Substitutions in a nanobody directed at a Bacillales N-acetyltransferase domain

A surface that mixes aromatic and methionine side chains with charges of both signs and exposed backbone poses a problem of balance: a binder must cover the nonpolar parts while finding partners for the polar groups it removes from water. Here the surface belongs to an N-acetyltransferase domain-containing protein from Bacillales, and the binder is a 121-residue nanobody that meets it mainly through the CDR2 and CDR3 loops. All structures and outcomes described are computed, and none has been measured.

Target sequence: MNPILVDIPERIEGERIYLRTCKPGDGPMIYEAVMASLEELKPWMPWANMTQAEELTEANVRESFANFILRKDLRLNIMRKADDAFLGSTGLHRIDWDTRKFEIGYWVDSRYAKNGYVTEAVNLLTCFAFDELNANRIEIRVDTKNTASRRIPENNGFTLEGILRHDSYDSPGTALRSTCVYSKIR

Starting nanobody: EVQLVESGGGLVQPGRSLTLSCAASGFTFSDYIMTWYRQAPGKQRELVAFISSAAAAYADSVKGRFTISRDNAKNSIYLQMNSLRPEDTALYYCAAQLLVFYSINPDVDYWGQGTQVTVSS

Residues are numbered sequentially along each chain, without an antibody numbering scheme. Each step makes substitutions in the binder, working from the best design so far, and is judged against that design.

Step 1. L99→V and Y102→R alter CDR3, where L99 has no persistent contact and Y102 lies against target R75, S89 and H93 while hydrogen bonding to D73 and the backbone of L92 and Y106. The predicted consequence of the pair is that binding worsens. V99 only grazes target D73, and R102 lies instead against target W47 and N60. Arginine may be poorly suited to a position beside target R75, although its effect is not isolated.

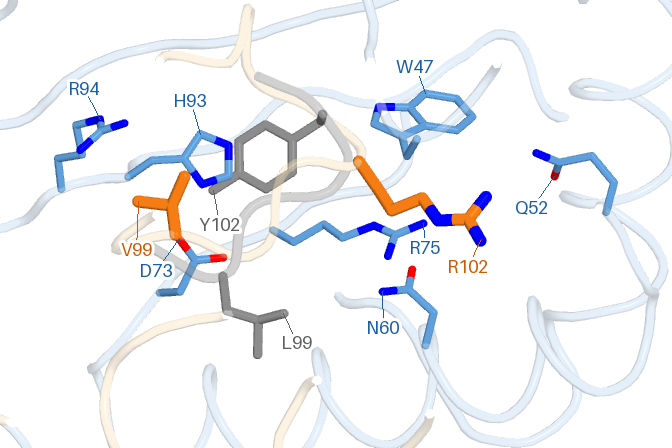
Y102→R and L99→V, with old side chains in gray, new ones in orange, and target residues including W47, N60, D73 and R75 in blue. The close-ups each come from a single predicted structure, whose polar contacts are dashed; the description keeps to bonds found in a majority of the models.

Step 2. S30→D and D31→Y change CDR1, where S30 makes no lasting contact and D31 forms a salt bridge with target K72. Together they weaken the modelled interaction. D30 finds no steady partner, and Y31 rests against K72 without pairing with its charge. Loss of the salt bridge is the likeliest cost.

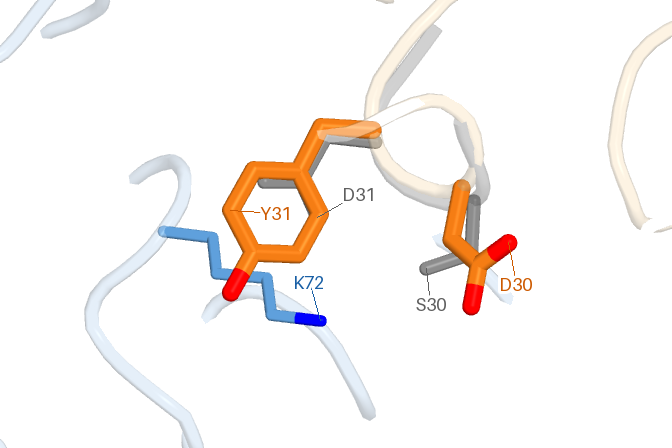
D31→Y and S30→D, shown with target K72.

Step 3. S53→N replaces a CDR2 serine whose backbone hydrogen bonds to E63 on a target helix. With asparagine in the binder, predicted affinity rises, and the substitution is carried forward. N53 keeps the same backbone bond, while elsewhere binder W111 comes against target Y169. These contacts do not clearly explain the gain.

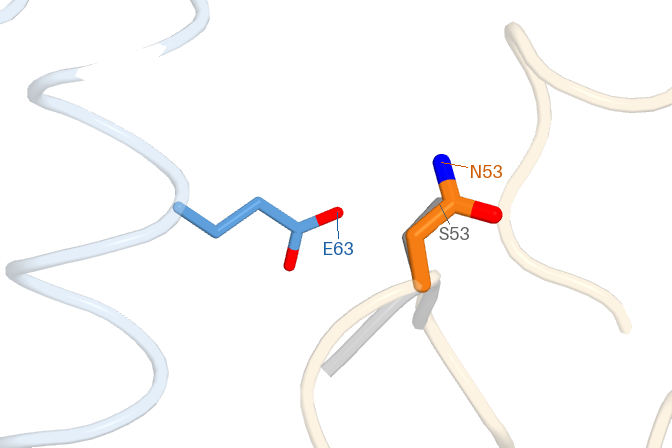
S53→N beside target E63.

Step 4. P106→D and D109→W replace a CDR3 proline lying against target P46 and R177 and an aspartate paired with target R94. The computed variant looks like a setback. D106 takes over the salt bridge to R94, and W109 rests against that arginine, but the proline's contacts are gone. Lost packing or a more flexible loop could be responsible, and the two substitutions cannot be separated.

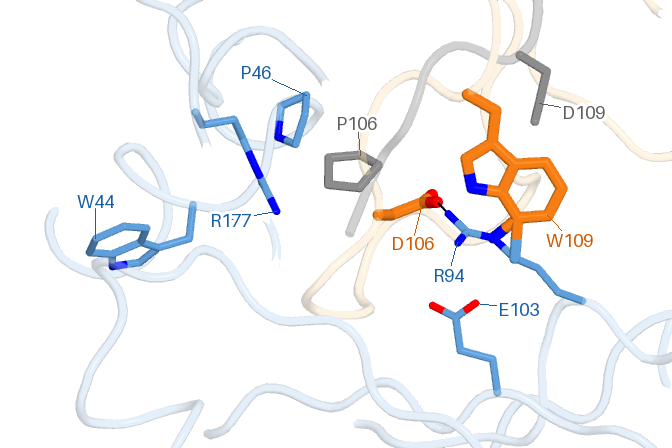
P106→D and D109→W with target P46, R94 and R177.

Step 5. Y102→S removes the CDR3 ring that contacts target D73, R75, S89 and H93. The substitution has essentially no effect on predicted binding and is not retained. S102 hydrogen bonds to target S89 and the T90 backbone, and preserves the main-chain bond with target Y106. The new polar contacts may offset the lost packing, which suggests that the ring is dispensable here.

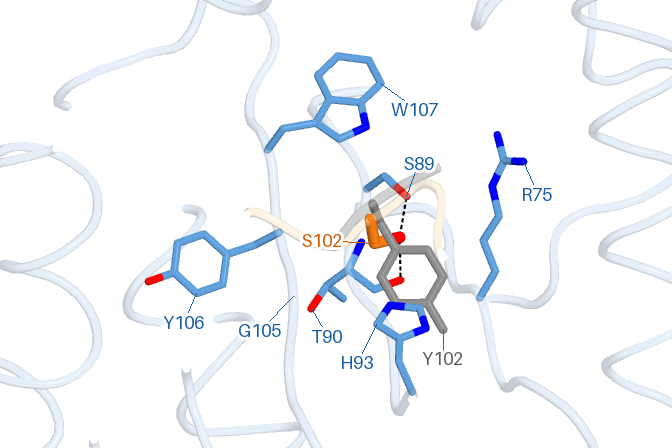
Y102→S among target R75, S89, T90, H93 and Y106.

Step 6. N53→R and A57→I affect CDR2, where the N53 backbone bonds to target E63 and A57 touches target M50. The modelled consequence is poorer binding. R53 exchanges the E63 bond for one to target N67. I57 reaches target M50 and T51, but binder Y58 loses its main-chain pairing with T51, and binder F50 leaves target W47. The added bulk may keep CDR2 from seating closely.

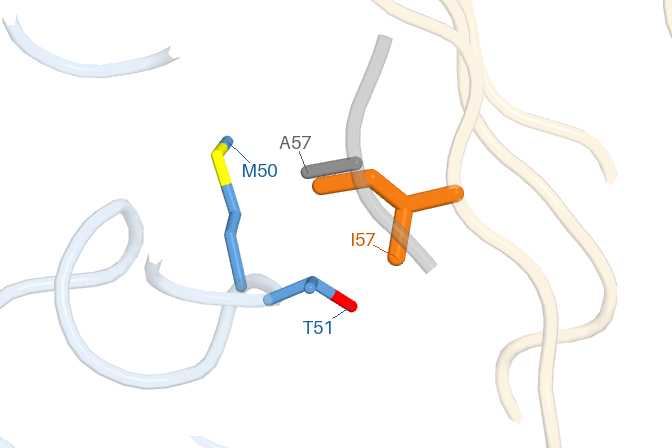
A57→I next to target M50 and T51.

Step 7. I104→Q and N105→Y change adjacent CDR3 residues: I104 contacts target M45, Y106 and V142, while N105 touches target R141 and hydrogen bonds to R177. The pair strengthens the predicted interaction, and both are carried forward. Q104 hydrogen bonds to the backbone of target Y106 and R141. Y105 lies along target R141, V142 and R177, bonding to D167, S168 and T179. Either residue could help by satisfying polar groups on the target's strands; this step alone cannot apportion credit.

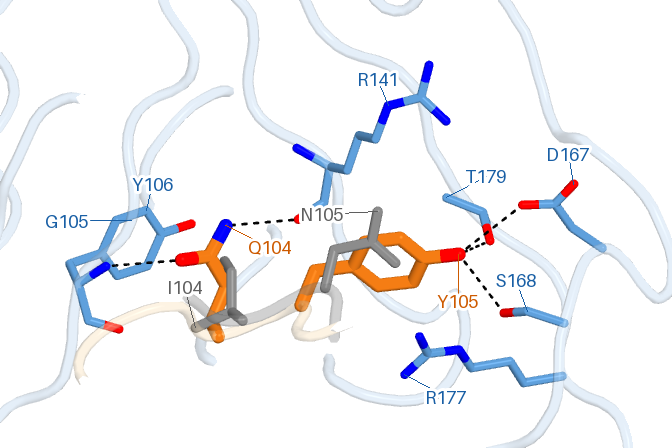
I104→Q and N105→Y with target Y106, R141, D167, S168, R177 and T179.

Step 8. Y58→A and Y102→V replace a CDR2 tyrosine whose backbone bonds to target T51 and the CDR3 tyrosine beside target D73 and H93. When both enter the binder, computed affinity falls. V102 retains much of the packing but loses the hydrogen bonds to target D73 and L92. A58 loses main-chain pairing with T51, and binder A57 leaves target M50. Since serine is tolerated at 102, the CDR2 disturbance is a plausible cause, though valine may contribute.

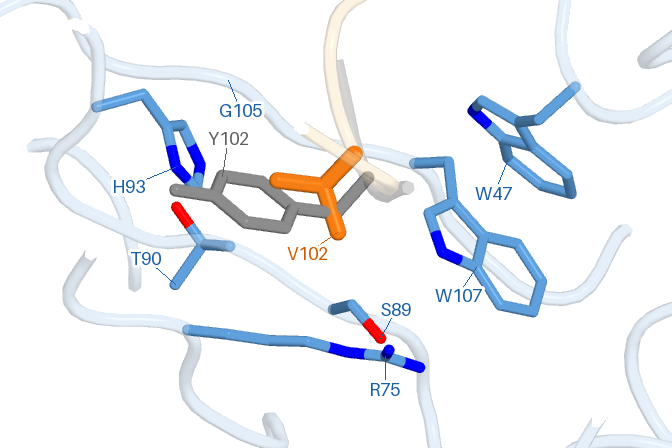
Y102→V amid target R75, S89, T90, H93 and W107.

Step 9. Y102→R and Y105→W replace the CDR3 tyrosines that bond to target D73 and to target D167, S168 and T179, respectively. In the prediction, this variant looks like a large setback. The binder shifts its pose: R102 pairs with target E103 but lies near R94, R141 and R177, while W105 moves to target P46 and W47. Binder Q104 also loses its bond to the target Y106 backbone. Charge repulsion and the larger ring may both disrupt the loop's fit.

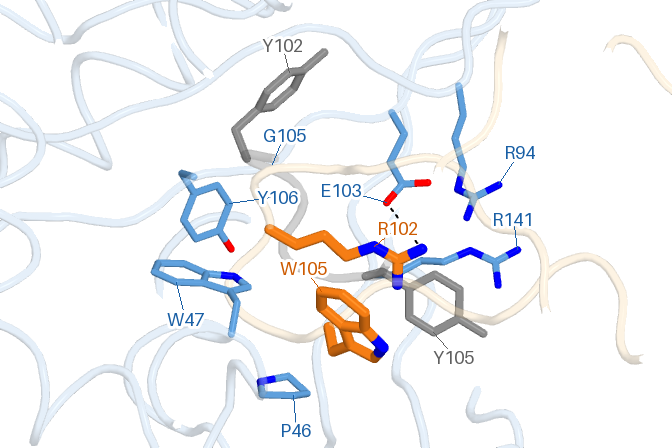
Y102→R and Y105→W, with the old binder laid onto the new pose, near target P46, W47, R94, E103 and R141.

Step 10. Q104→I restores the starting residue in place of the glutamine that bonds to the backbone of target Y106 and R141. The substitution greatly weakens predicted binding. Isoleucine again contacts target M45, Y106 and V142, but its side chain cannot hydrogen bond. Because binder Y105 is still present, the result points to the glutamine amide as an important partner for the target backbone.

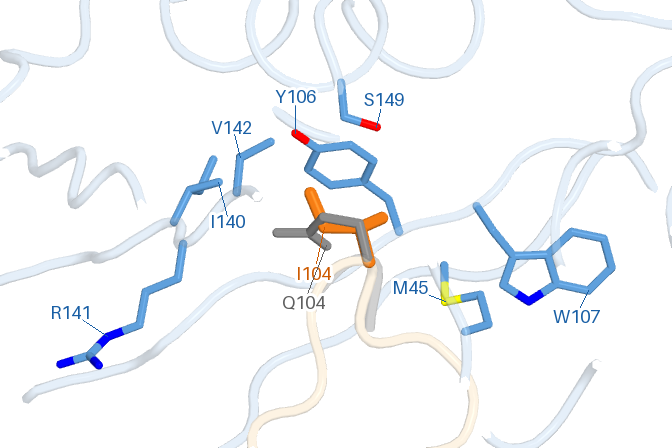
Q104→I with target M45, Y106, R141, V142 and S149.

Step 11. Y105→N reverts the neighboring tyrosine, which spans target R141, V142, R177 and T179. The computed result is that binding holds, and Y105 stays in the best design so far. N105 keeps just the contact with R141 and forms a hydrogen bond to R177. The tyrosine's broader contacts apparently add little net benefit, so binder Q104 probably accounts for most of the gain in step 7.

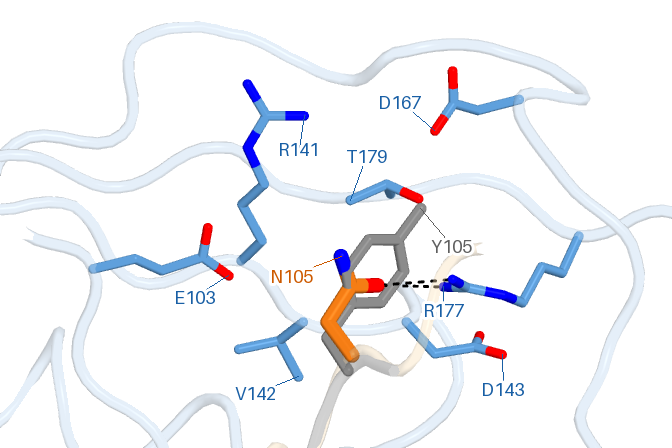
Y105→N near target R141, V142, D167, R177 and T179.

Step 12. A55→N and Y105→Q replace a CDR2 alanine that brushes target L56, A59 and N60 and the tyrosine beside target R141 and T179. Together they sharply weaken the modelled interaction. N55 hydrogen bonds to target N60, and Q105 to target T179 and the V142 backbone, but binder Y58 and D60 lose their bonds to target T51. As position 105 tolerates asparagine, displacement of CDR2 by N55 is a reasonable but unproven explanation.

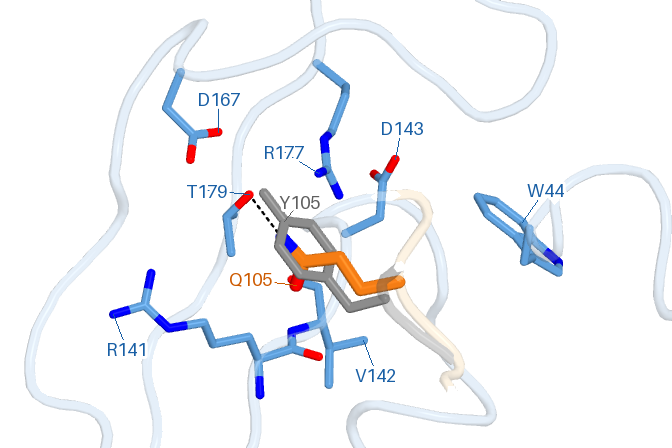
Y105→Q alongside target R141, V142, R177 and T179.

Step 13. Y58→A and P106→K change the tyrosine whose backbone pairs with target T51 and the proline resting on target W44 and P46. With these in the binder, expected affinity falls. K106 keeps a backbone bond to target R177 but lacks the proline's packing. As in step 8, main-chain pairing with T51 and the contact of binder A57 with target M50 disappear. The Y58 ring may help position its backbone, although either substitution could cause the decline.

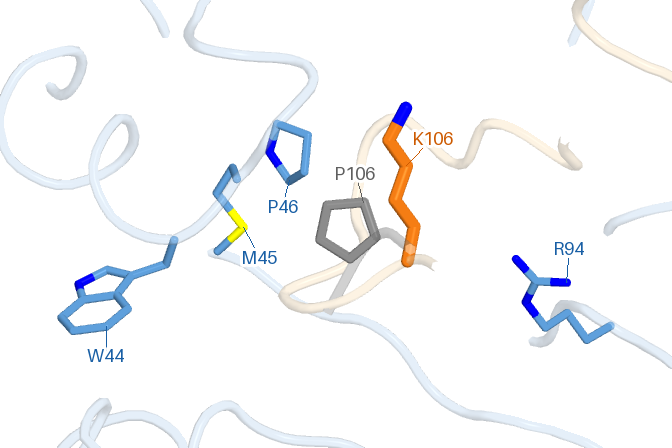
P106→K with target W44, M45, P46 and R94.

Step 14. Q104→P replaces the glutamine that bonds to the target's strand backbone and touches target S149. The variant looks far poorer in predicted binding. P104 lies against target G105 and Y106 without the glutamine's hydrogen bonds, and binder Y105 and P106 lose some packing. As with isoleucine, the missing amide is a likely cause, and proline may also distort the loop.

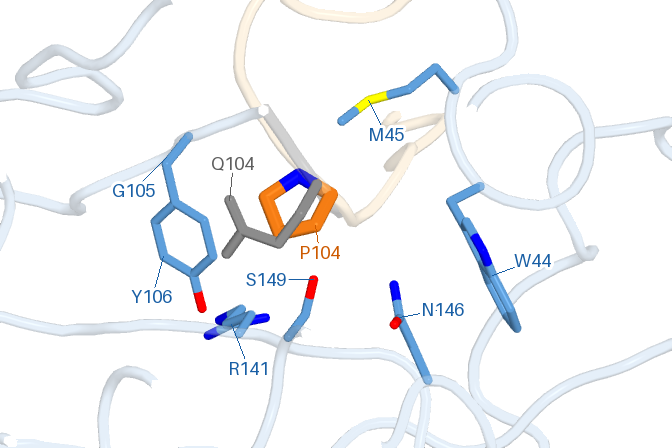
Q104→P among target G105, Y106, R141 and S149.

Step 15. A54→K lengthens a CDR2 side chain that sits against target A59 and E63. The substitution greatly weakens computed binding. K54 makes no stable contact, despite the nearby glutamate, while binder N53 loses its backbone bond to E63 and binder A57 leaves target M50. There is probably too little room against this helix for lysine, whatever its charge might offer.

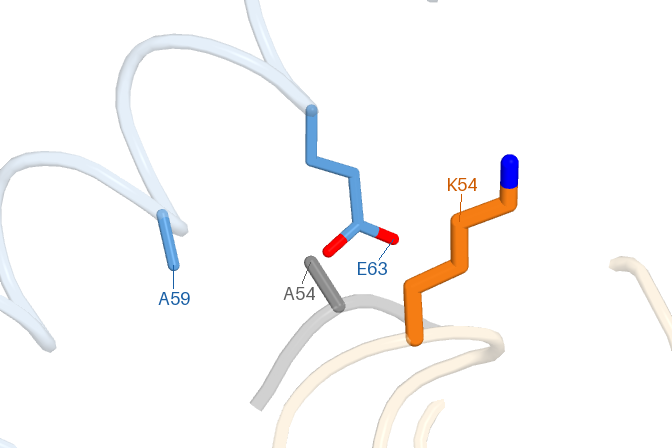
A54→K beside target A59 and E63.

Step 16. D107→R reverses the charge of a CDR3 residue that pairs with target R177 but lies close to target D167. The predicted consequence is that binding improves, and the substitution is kept. R107 forms a salt bridge with target E103 and rests against R94, while binder Y102 moves from target D73 and S89 toward W47. The new pairing and relief from D167 appear to outweigh the lost salt bridge and the nearby positive charges of target R94 and R141.

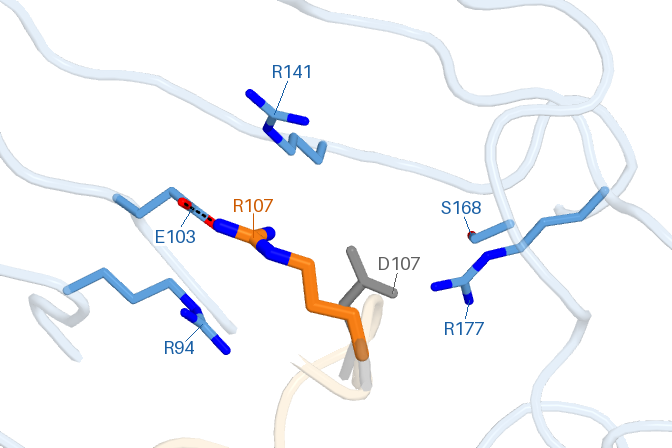
D107→R with target R94, E103, R141 and R177.

The best design overall carries S53→N, I104→Q, N105→Y and D107→R, and it is predicted to bind far better than the starting nanobody.

Final sequence: EVQLVESGGGLVQPGRSLTLSCAASGFTFSDYIMTWYRQAPGKQRELVAFISNAAAAYADSVKGRFTISRDNAKNSIYLQMNSLRPEDTALYYCAAQLLVFYSQYPRVDYWGQGTQVTVSS

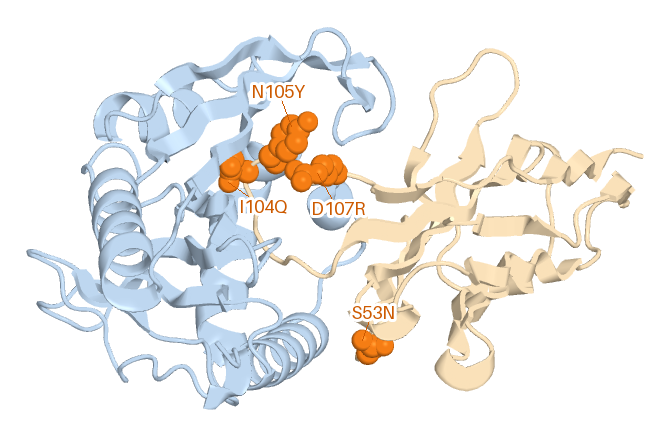
The final complex, with the target in pale blue, the binder in pale orange, and side chains that differ from the start as orange spheres.

In CDR3, the predictions favor polar side chains with specific partners. The clearest preference is for glutamine at binder position 104, where the amide reaches the backbone of target Y106 and R141; isoleucine and proline are strongly disfavored. At binder position 107, arginine directed toward target E103 is preferred to aspartate. Positions 102 and 105 of the binder are more permissive than their extensive contacts suggest, accepting serine and asparagine, respectively, in place of tyrosine. Both variants with arginine at 102 fare poorly, however, though each carries another substitution.

In CDR2, the predictions favor a close fit against target M50, T51 and E63, with asparagine at binder position 53 and a small residue such as alanine, rather than lysine, at 54. Evidence from paired substitutions, which is less certain, supports keeping binder A55 and A57 small, retaining Y58 and P106, and preserving the acidic D31 and D109 opposite target K72 and R94. The recurring thing to avoid is a substitution that gains a local contact at the expense of the hydrogen bonds that hold either loop against the target.